User: The target is an AlpA family transcriptional regulator from Chromatiaceae.

Target sequence: MPTCVLRLRTVLERTGYSRSGLYARIAAGLLPRPIALGARAAAWPEHDIDAVLAAMIRGATDDELRSLVSDIHARRSNFGLGANPRALATTNVSAAQETPARLRTG

Starting nanobody, numbered sequentially: EVQLVESGGGLVQTGGSLRLSCTASGSTFSNLAMGWYRQVPGTQYELVAGILLGGTTLYEDSVKGRFTISRDNAKNTLYLQMNSLKPEDTGMYYCAGLDPAKDKFSWGQGTQVTVSS

Folding the sequences together gives this model.
């Protein structure tokens, strides 16, 4: 299956982060690293960005997000198809449907 | 800041339909990941349906095929079309918006949906 990839500008638009904010979250393990497109280009698989955003709207904690991001990176290292999100990550996000601290700001 | 106002709840018989609306005012609506949560009395809040900034939709398994989330950015409005309603769908339905960069949820006041046998 073709993999849709997002360049930096699109990732910034979809997350609302500044460039520096995006890379700070990557460093904190809260967003996945980009993949290389040749020597000078970087991109993010769309499904990886969507998986993190889905977890966030379901109310995932930072620890749950770090676990999800770690699983995403592990799939890349294992040379899997890259288009198959982990079932465990989606199951863990279901538990975050309780009222997490993020949902108490309103 | 964004403010969210739900409407469209009510009493409906099993098998009926309702369309919920959520109108946003204030900040830029198009920058929010949006969702509908519900609370059945005595239970936890659960995400019923969500729509991400790229257009990807999410549904709880029990509502797939029956509920459809959509948004109209020109009208700053989020919708939930609820078909084939069941008594188990009874609850208070809340519109919520997440600005991921600010780690901030905004919530509406809720609209009651009651499905009678």
């Amino acid at each position: 299956m073709p993999t849709c990839v997002l360049r930096l500008r699109t990732v910034l638009e979809r997350t609302g982060y500044s460039r520096s904010g995006l890379y700070a979250r990557i460093a904190a393990g809260l967003l996945p690293r980009p993949i290389a497109l040749g020597a000078r280009a970087a991109a993010w698989p769309e499904h990886d960005i969507d998986a993190v955003l889905a977890a966030m709207i379901r109310g995932a904690t930072d620890d749950e997000l770090r676990s999800l991001v770690s699983d995403i990176h592990a799939r890349r290292s294992n040379f899997g198809l890259g288009a198959n999100p982990r079932a465990l990550a989606t199951t863990n996000v279901s538990a975050a449907q309780e009222t997490p601290a993020r949902l108490r700001t309103g | 800041e964004v403010q969210l106002v739900e409407s469209g709840g009510g009493l409906v018989q099993t098998g009926g339909s309702l369309r919920l609306s959520c109108t946003a005012s204030g900040s830029t609506f198009s920058n929010l990941a949006m969702g509908w949560y519900r609370q059945v009395p005595g239970t936890q809040y659960e995400l019923v349906a969500g729509i991400l900034l790229g257009g990807t939709t999410l549904y709880e398994d029990s509502v797939k095929g029956r509920f459809t989330i959509s948004r109209d950015n020109a009208k700053n409005t989020l919708y939930l079309q609820m078909n084939s309603l069941k008594p188990e769908d009874t609850g208070m339905y809340y519109c919520a918006g997440l600005d991921p960069a600010k780690d901030k949820f905004s919530w509406g006041q809720g609209t009651q949906v009651t499905v009678s046998s």

All structures and binding effects here are computed, not measured.

The first trial is L98V + P100A + D103Q + F105Y, in CDR3. How does it fare?

Expert: It ranks worse. Neither it nor the start docks convincingly, so contacts cannot say why. The start remains the parent.

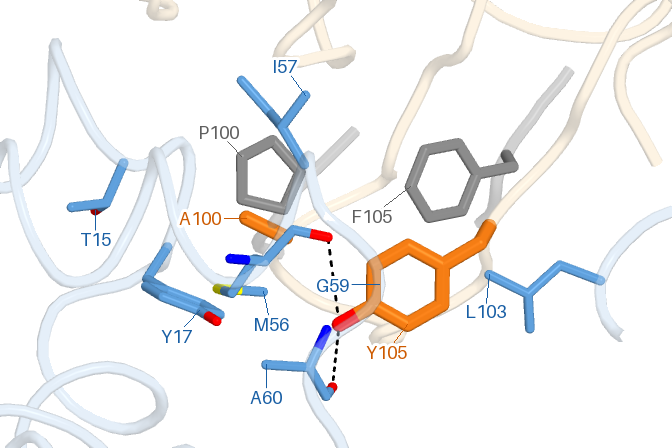
F105Y and P100A near target Y17, M56 and I57, with old side chains gray, new ones orange and target residues blue. Throughout, dashed lines are the polar contacts of just the one model drawn; a bond that most other predictions lack is treated as absent in the text.

User: What about S30R, in CDR1?

Expert: Predicted affinity is about the same. There is still no reliable pose, and the change is dropped.

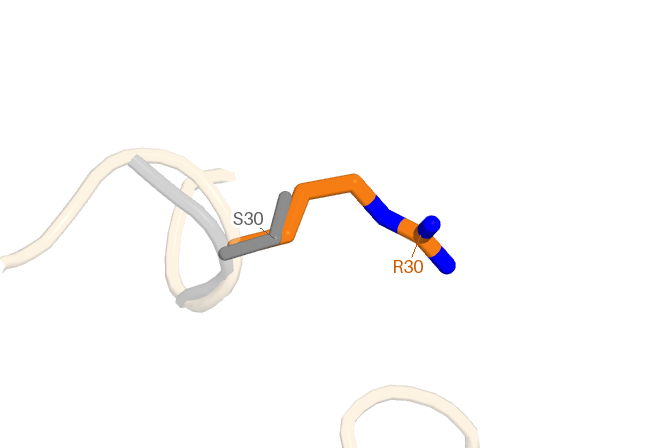
S30R, with no target residue close enough to draw.

User: And S30R + G54W, in CDR1 and CDR2?

Expert: The pair ranks far better and becomes the parent. A pose emerges, with binder W54 against target L6, T10, R14, E46 and I49. Binder R30 makes a backbone hydrogen bond to target R14, though their positive charges sit close. Since S30R alone made little difference, the likely driver is the large ring, covering nonpolar surface that glycine cannot.

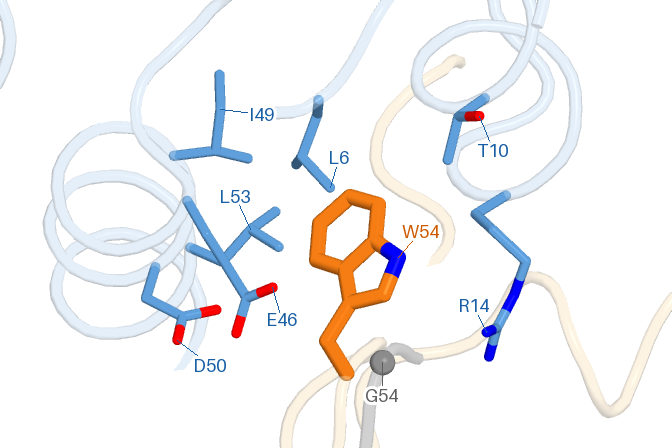
G54W among target L6, T10, R14, E46 and I49.

User: Next is R30N + L53K + L58I + A101S, across all three CDRs.

Expert: Predicted affinity is far lower, and the pose moves. Binder L53 lay against target R14, T15 and L53; lysine instead hydrogen-bonds to target E13's backbone. Binder N30 has no steady partner, and neighboring N31 loses its bonds to the target backbone. Binder I58 still touches target A54, and S101 adds a backbone bond to target T15. Lost CDR1 bonds and CDR2 packing may outweigh that, but no single change can be blamed.

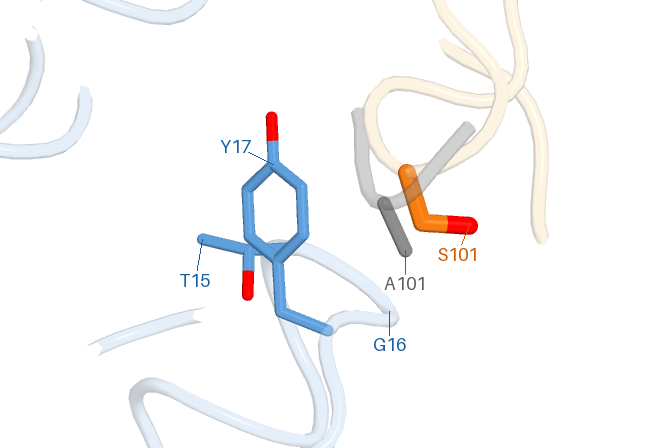
A101S beside target T15, G16 and Y17.

User: What does L98K + D103G do in CDR3?

Expert: It is predicted to diminish binding greatly, leaving no dependable pose. Binder L98 rested on target M56 and I57, a greasy surface ill-suited to a charge, and glycine cannot keep binder D103's salt bridge to target R25. Either could matter.

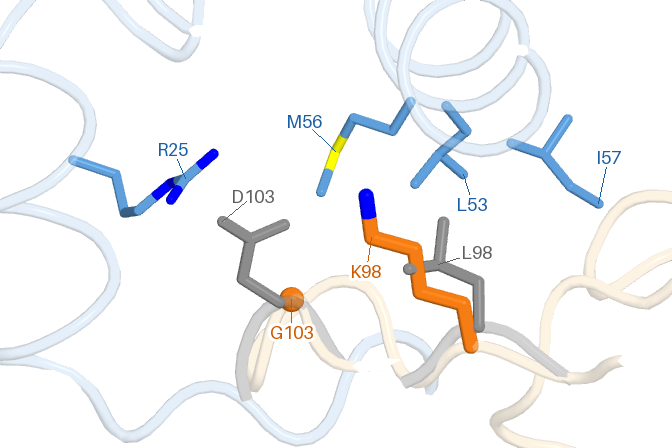
L98K and D103G overlaid on the parent's pose, near target R25, M56 and I57.

User: And W54F, in CDR2?

Expert: This ranks better and is carried forward. The smaller ring keeps target L6, R14, E46 and I49, trading T10 for D50. Binder L53, F54 and G55 gain backbone hydrogen bonds to target D50, and binder L52 reaches target I57. Phenylalanine may let the loop settle closer to that helix.

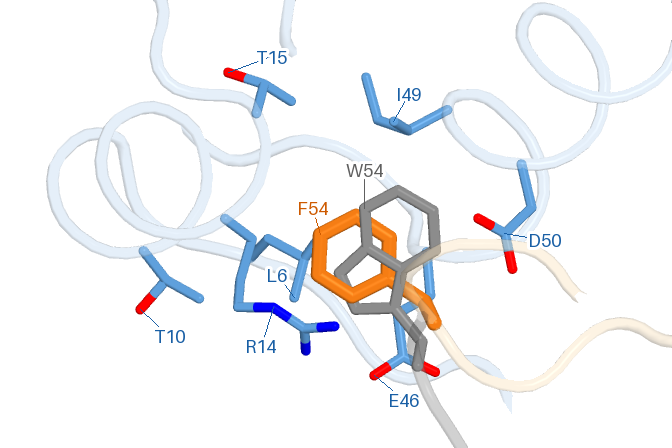
W54F among target L6, R14, E46, I49 and D50.

User: How about L58V + P100G, in CDR2 and CDR3?

Expert: Predicted affinity falls sharply, and the pose becomes uncertain. Binder L58 covered target A54, I57 and R58, while binder P100 touched target Y17 and L53, with a backbone bond to Y17. Valine has less reach and glycine loosens a loop, so both may contribute.

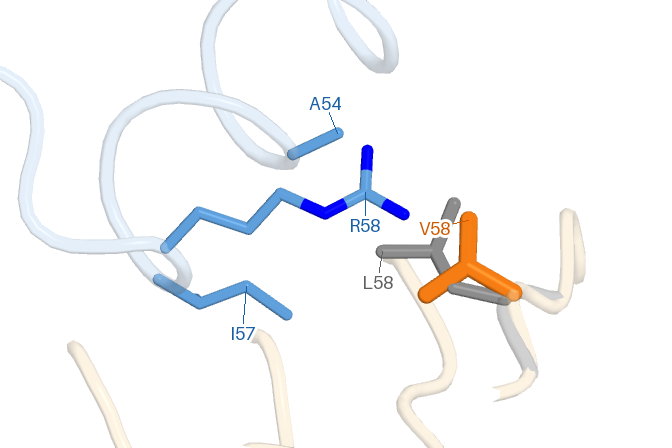
L58V overlaid on the parent's pose, near target A54, I57 and R58.

User: What about T28S, in CDR1?

Expert: It ranks about level, and the parent stays. Neither side chain steadily touches the target, and new packing of binder R30 on target R14 brings no clear benefit.

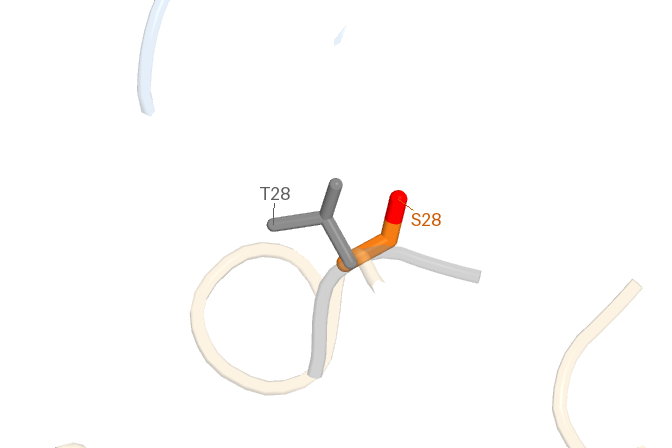
T28S, with no target residue within drawing range.

User: And N31Y + L53D, in CDR1 and CDR2?

Expert: These rank far worse, with no trustworthy pose. Binder N31 hydrogen-bonded to the backbone of target E13 and R14, which bulky tyrosine is unlikely to reproduce. Binder L53 packed against target T15 and L53; aspartate would put a charge there, close to acidic target D50.

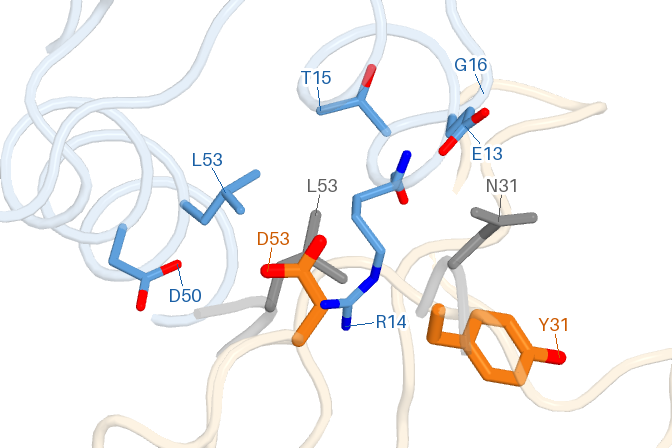
L53D and N31Y overlaid on the parent's pose, near target E13, R14, T15, D50 and L53.

User: What happens with T56R, in CDR2?

Expert: Predicted affinity is much lower, and no clear pose survives. Binder T56 sat against target D50, hydrogen-bonding through both backbone and hydroxyl. Arginine offers a complementary charge but is probably too long for that close arrangement.

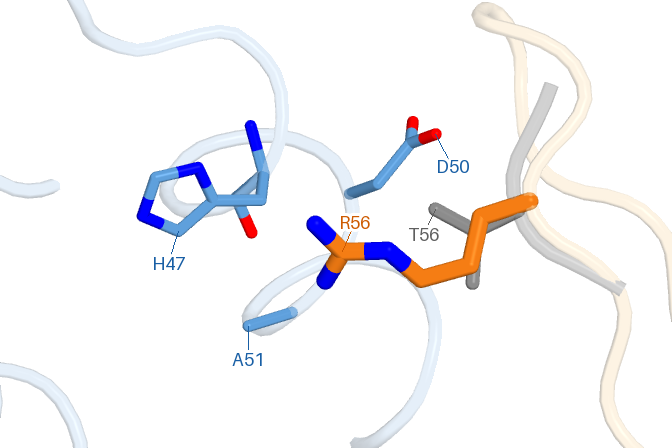
T56R overlaid on the parent's pose, near target H47, D50 and A51.

User: Next, L32N + A33M + F54W + F105W, spanning the CDRs.

Expert: The set is predicted to boost binding and becomes the parent. Binder A33 only grazed target L53 and I57, whereas methionine packs against both. Binder W54 picks up target T10, V11 and L53, though CDR2 gives up backbone bonds to target D50. Binder W105 keeps target I57 and exchanges target L103 and R104 for P100. Binder position 32 still makes no steady contact.

Fuller hydrophobic packing is a plausible cause, but the credit is shared. Phenylalanine beat tryptophan at 54 earlier, so that reversal may not itself help.

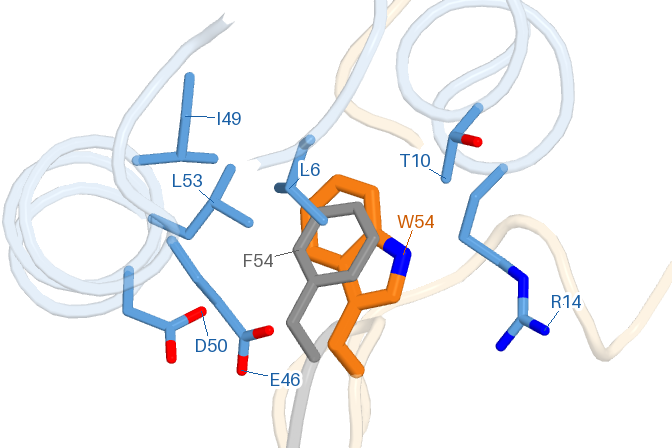
F54W among target L6, T10, R14, I49 and L53.

User: How does R30Q + Y59D + L98W + S106Y do, across the three loops?

Expert: It ranks far worse, in a shifted pose. Binder W98 keeps target M56 and hydrogen-bonds to target Y17, but lacks leucine's contact with target I57. Binder Q30 removes the like-charge pairing with target R14, yet binder N31 loses its hydrogen bonds. Binder position 59 still only brushes target R58, and 106 has no steady partner. The bulk at 98 may displace the binder.

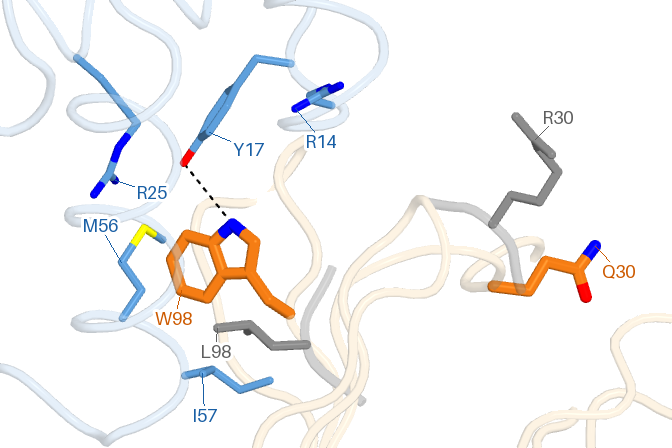
L98W and R30Q near target R14, Y17, M56 and I57.

User: And W105L, in CDR3?

Expert: That alone is predicted to diminish binding greatly. Binder W105 lay against target I57 and P100, whereas leucine holds no steady contact, and binder L52 also loses target I57. Hydrophobicity seems insufficient without an aromatic ring's reach.

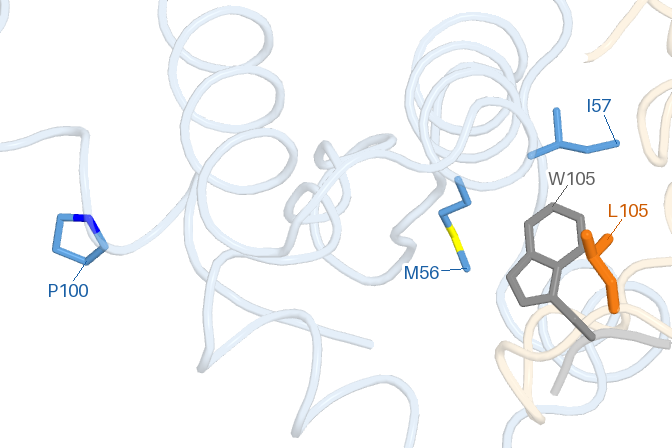
W105L near target M56, I57 and P100.

User: What about L52F, in CDR2?

Expert: Predicted affinity drops a long way. Binder L52 touched target D50, L53, A54 and I57; phenylalanine keeps only L53 and A54. The pose moves and binder N31's hydrogen bonds disappear, suggesting the ring is too large for this spot.

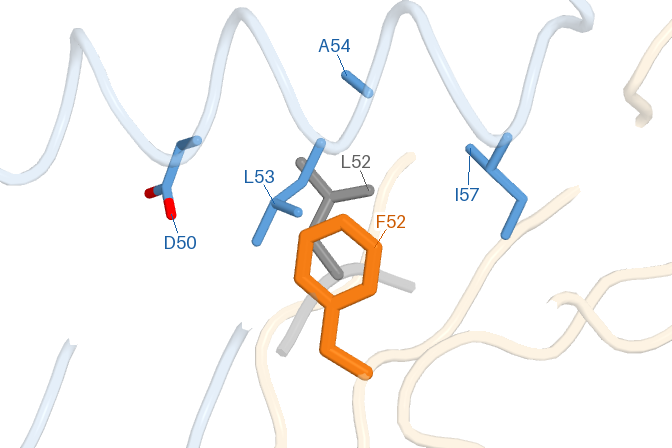
L52F beside target D50, L53, A54 and I57.

User: And L58Y + Y59D, also in CDR2?

Expert: The pair ranks far worse. Binder Y58 keeps target A54 but loses I57, and D59, like the tyrosine before it, hardly meets target R58. Binder N31's bonds vanish too, which these local contacts do not readily explain.

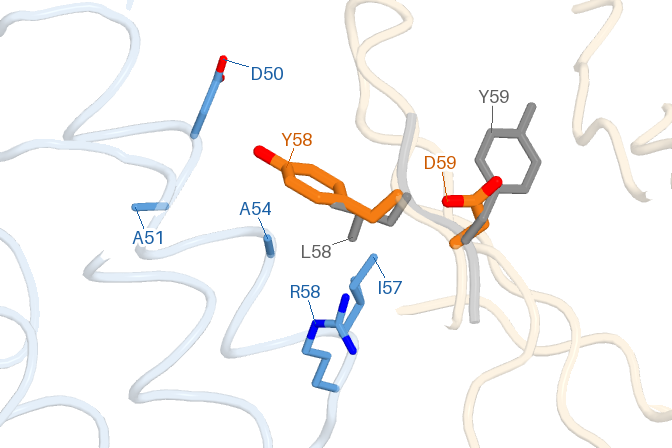
L58Y and Y59D near target A54, I57 and R58.

User: What of N31L + L53E + L58R + P100A, across the CDRs?

Expert: Predicted affinity is far lower, without a credible pose. Leucine's side chain cannot make binder N31's hydrogen bonds. Charges replace binder L53, which packed on target R14, T15 and L53, and binder L58, which covered target A54 and I57. Alanine removes binder P100's ring from target T15. Any of these could be costly.

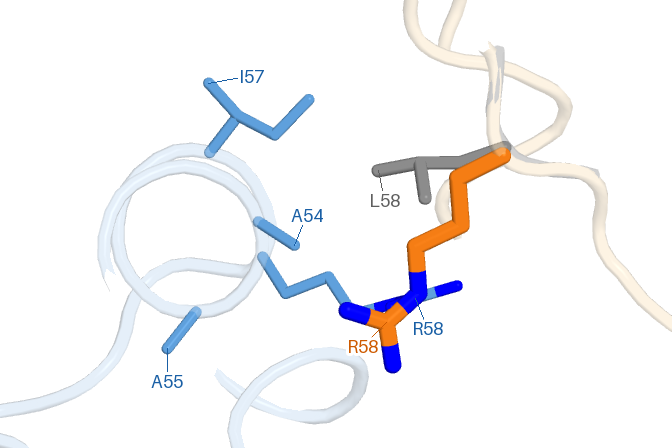
L58R overlaid on the parent's pose, near target A54, I57 and R58.

User: And L52W + W105Q, in CDR2 and CDR3?

Expert: They rank far worse, and the docking is unresolved. Binder L52 and W105 both touched target I57. Tryptophan probably crowds position 52, while glutamine removes the ring at 105, echoing the single changes tried there.

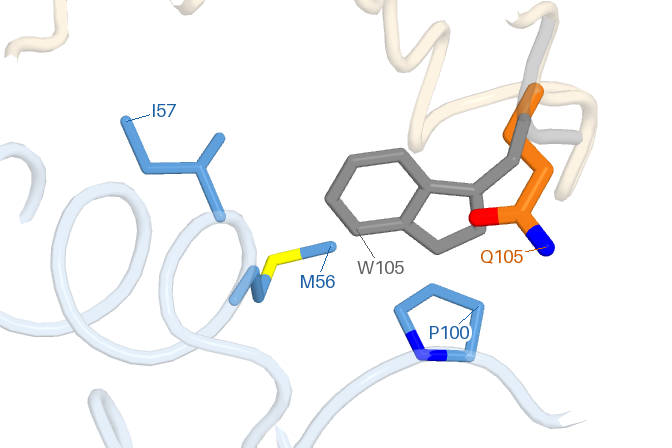
W105Q overlaid on the parent's pose, near target M56, I57 and P100.

User: Which design comes out best?

Expert: The parent carrying S30R + L32N + A33M + G54W + F105W. It ranks far better than the start, and its predicted interface is confident.

Final sequence: EVQLVESGGGLVQTGGSLRLSCTASGSTFRNNMMGWYRQVPGTQYELVAGILLWGTTLYEDSVKGRFTISRDNAKNTLYLQMNSLKPEDTGMYYCAGLDPAKDKWSWGQGTQVTVSS

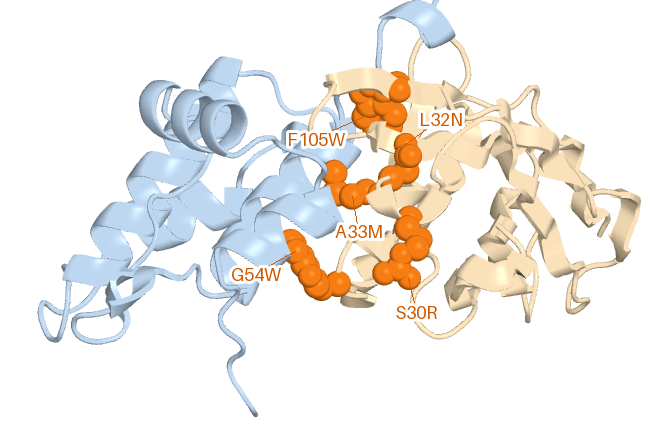
The final complex, target pale blue and binder pale orange, with side chains that differ from the start as orange spheres.

User: What does this target want from a binder?

Expert: The predictions favor an aromatic ring, phenylalanine or tryptophan, at binder 54, against target L6, R14 and I49. They also favor nonpolar cover of the helix bearing target L53, A54, M56 and I57, supplied by binder M33, leucines at 52, 53, 58 and 98, and W105. Framework residues extend the interface: binder Y37 and L47 meet target I57, while Y45 and W107 meet target L103.

The favored polar contacts are short ones, from binder N31 to the backbone of target E13 and R14, and from binder T56 to target D50. Binder P100 and A101 lie along the target's loop at Y17.

Single changes argue against a ring at binder 52, arginine at 56 and leucine at 105. Charges at binder 53, 58 or 98, and replacements of N31 or P100, are also disfavored, though that evidence comes only from combined changes.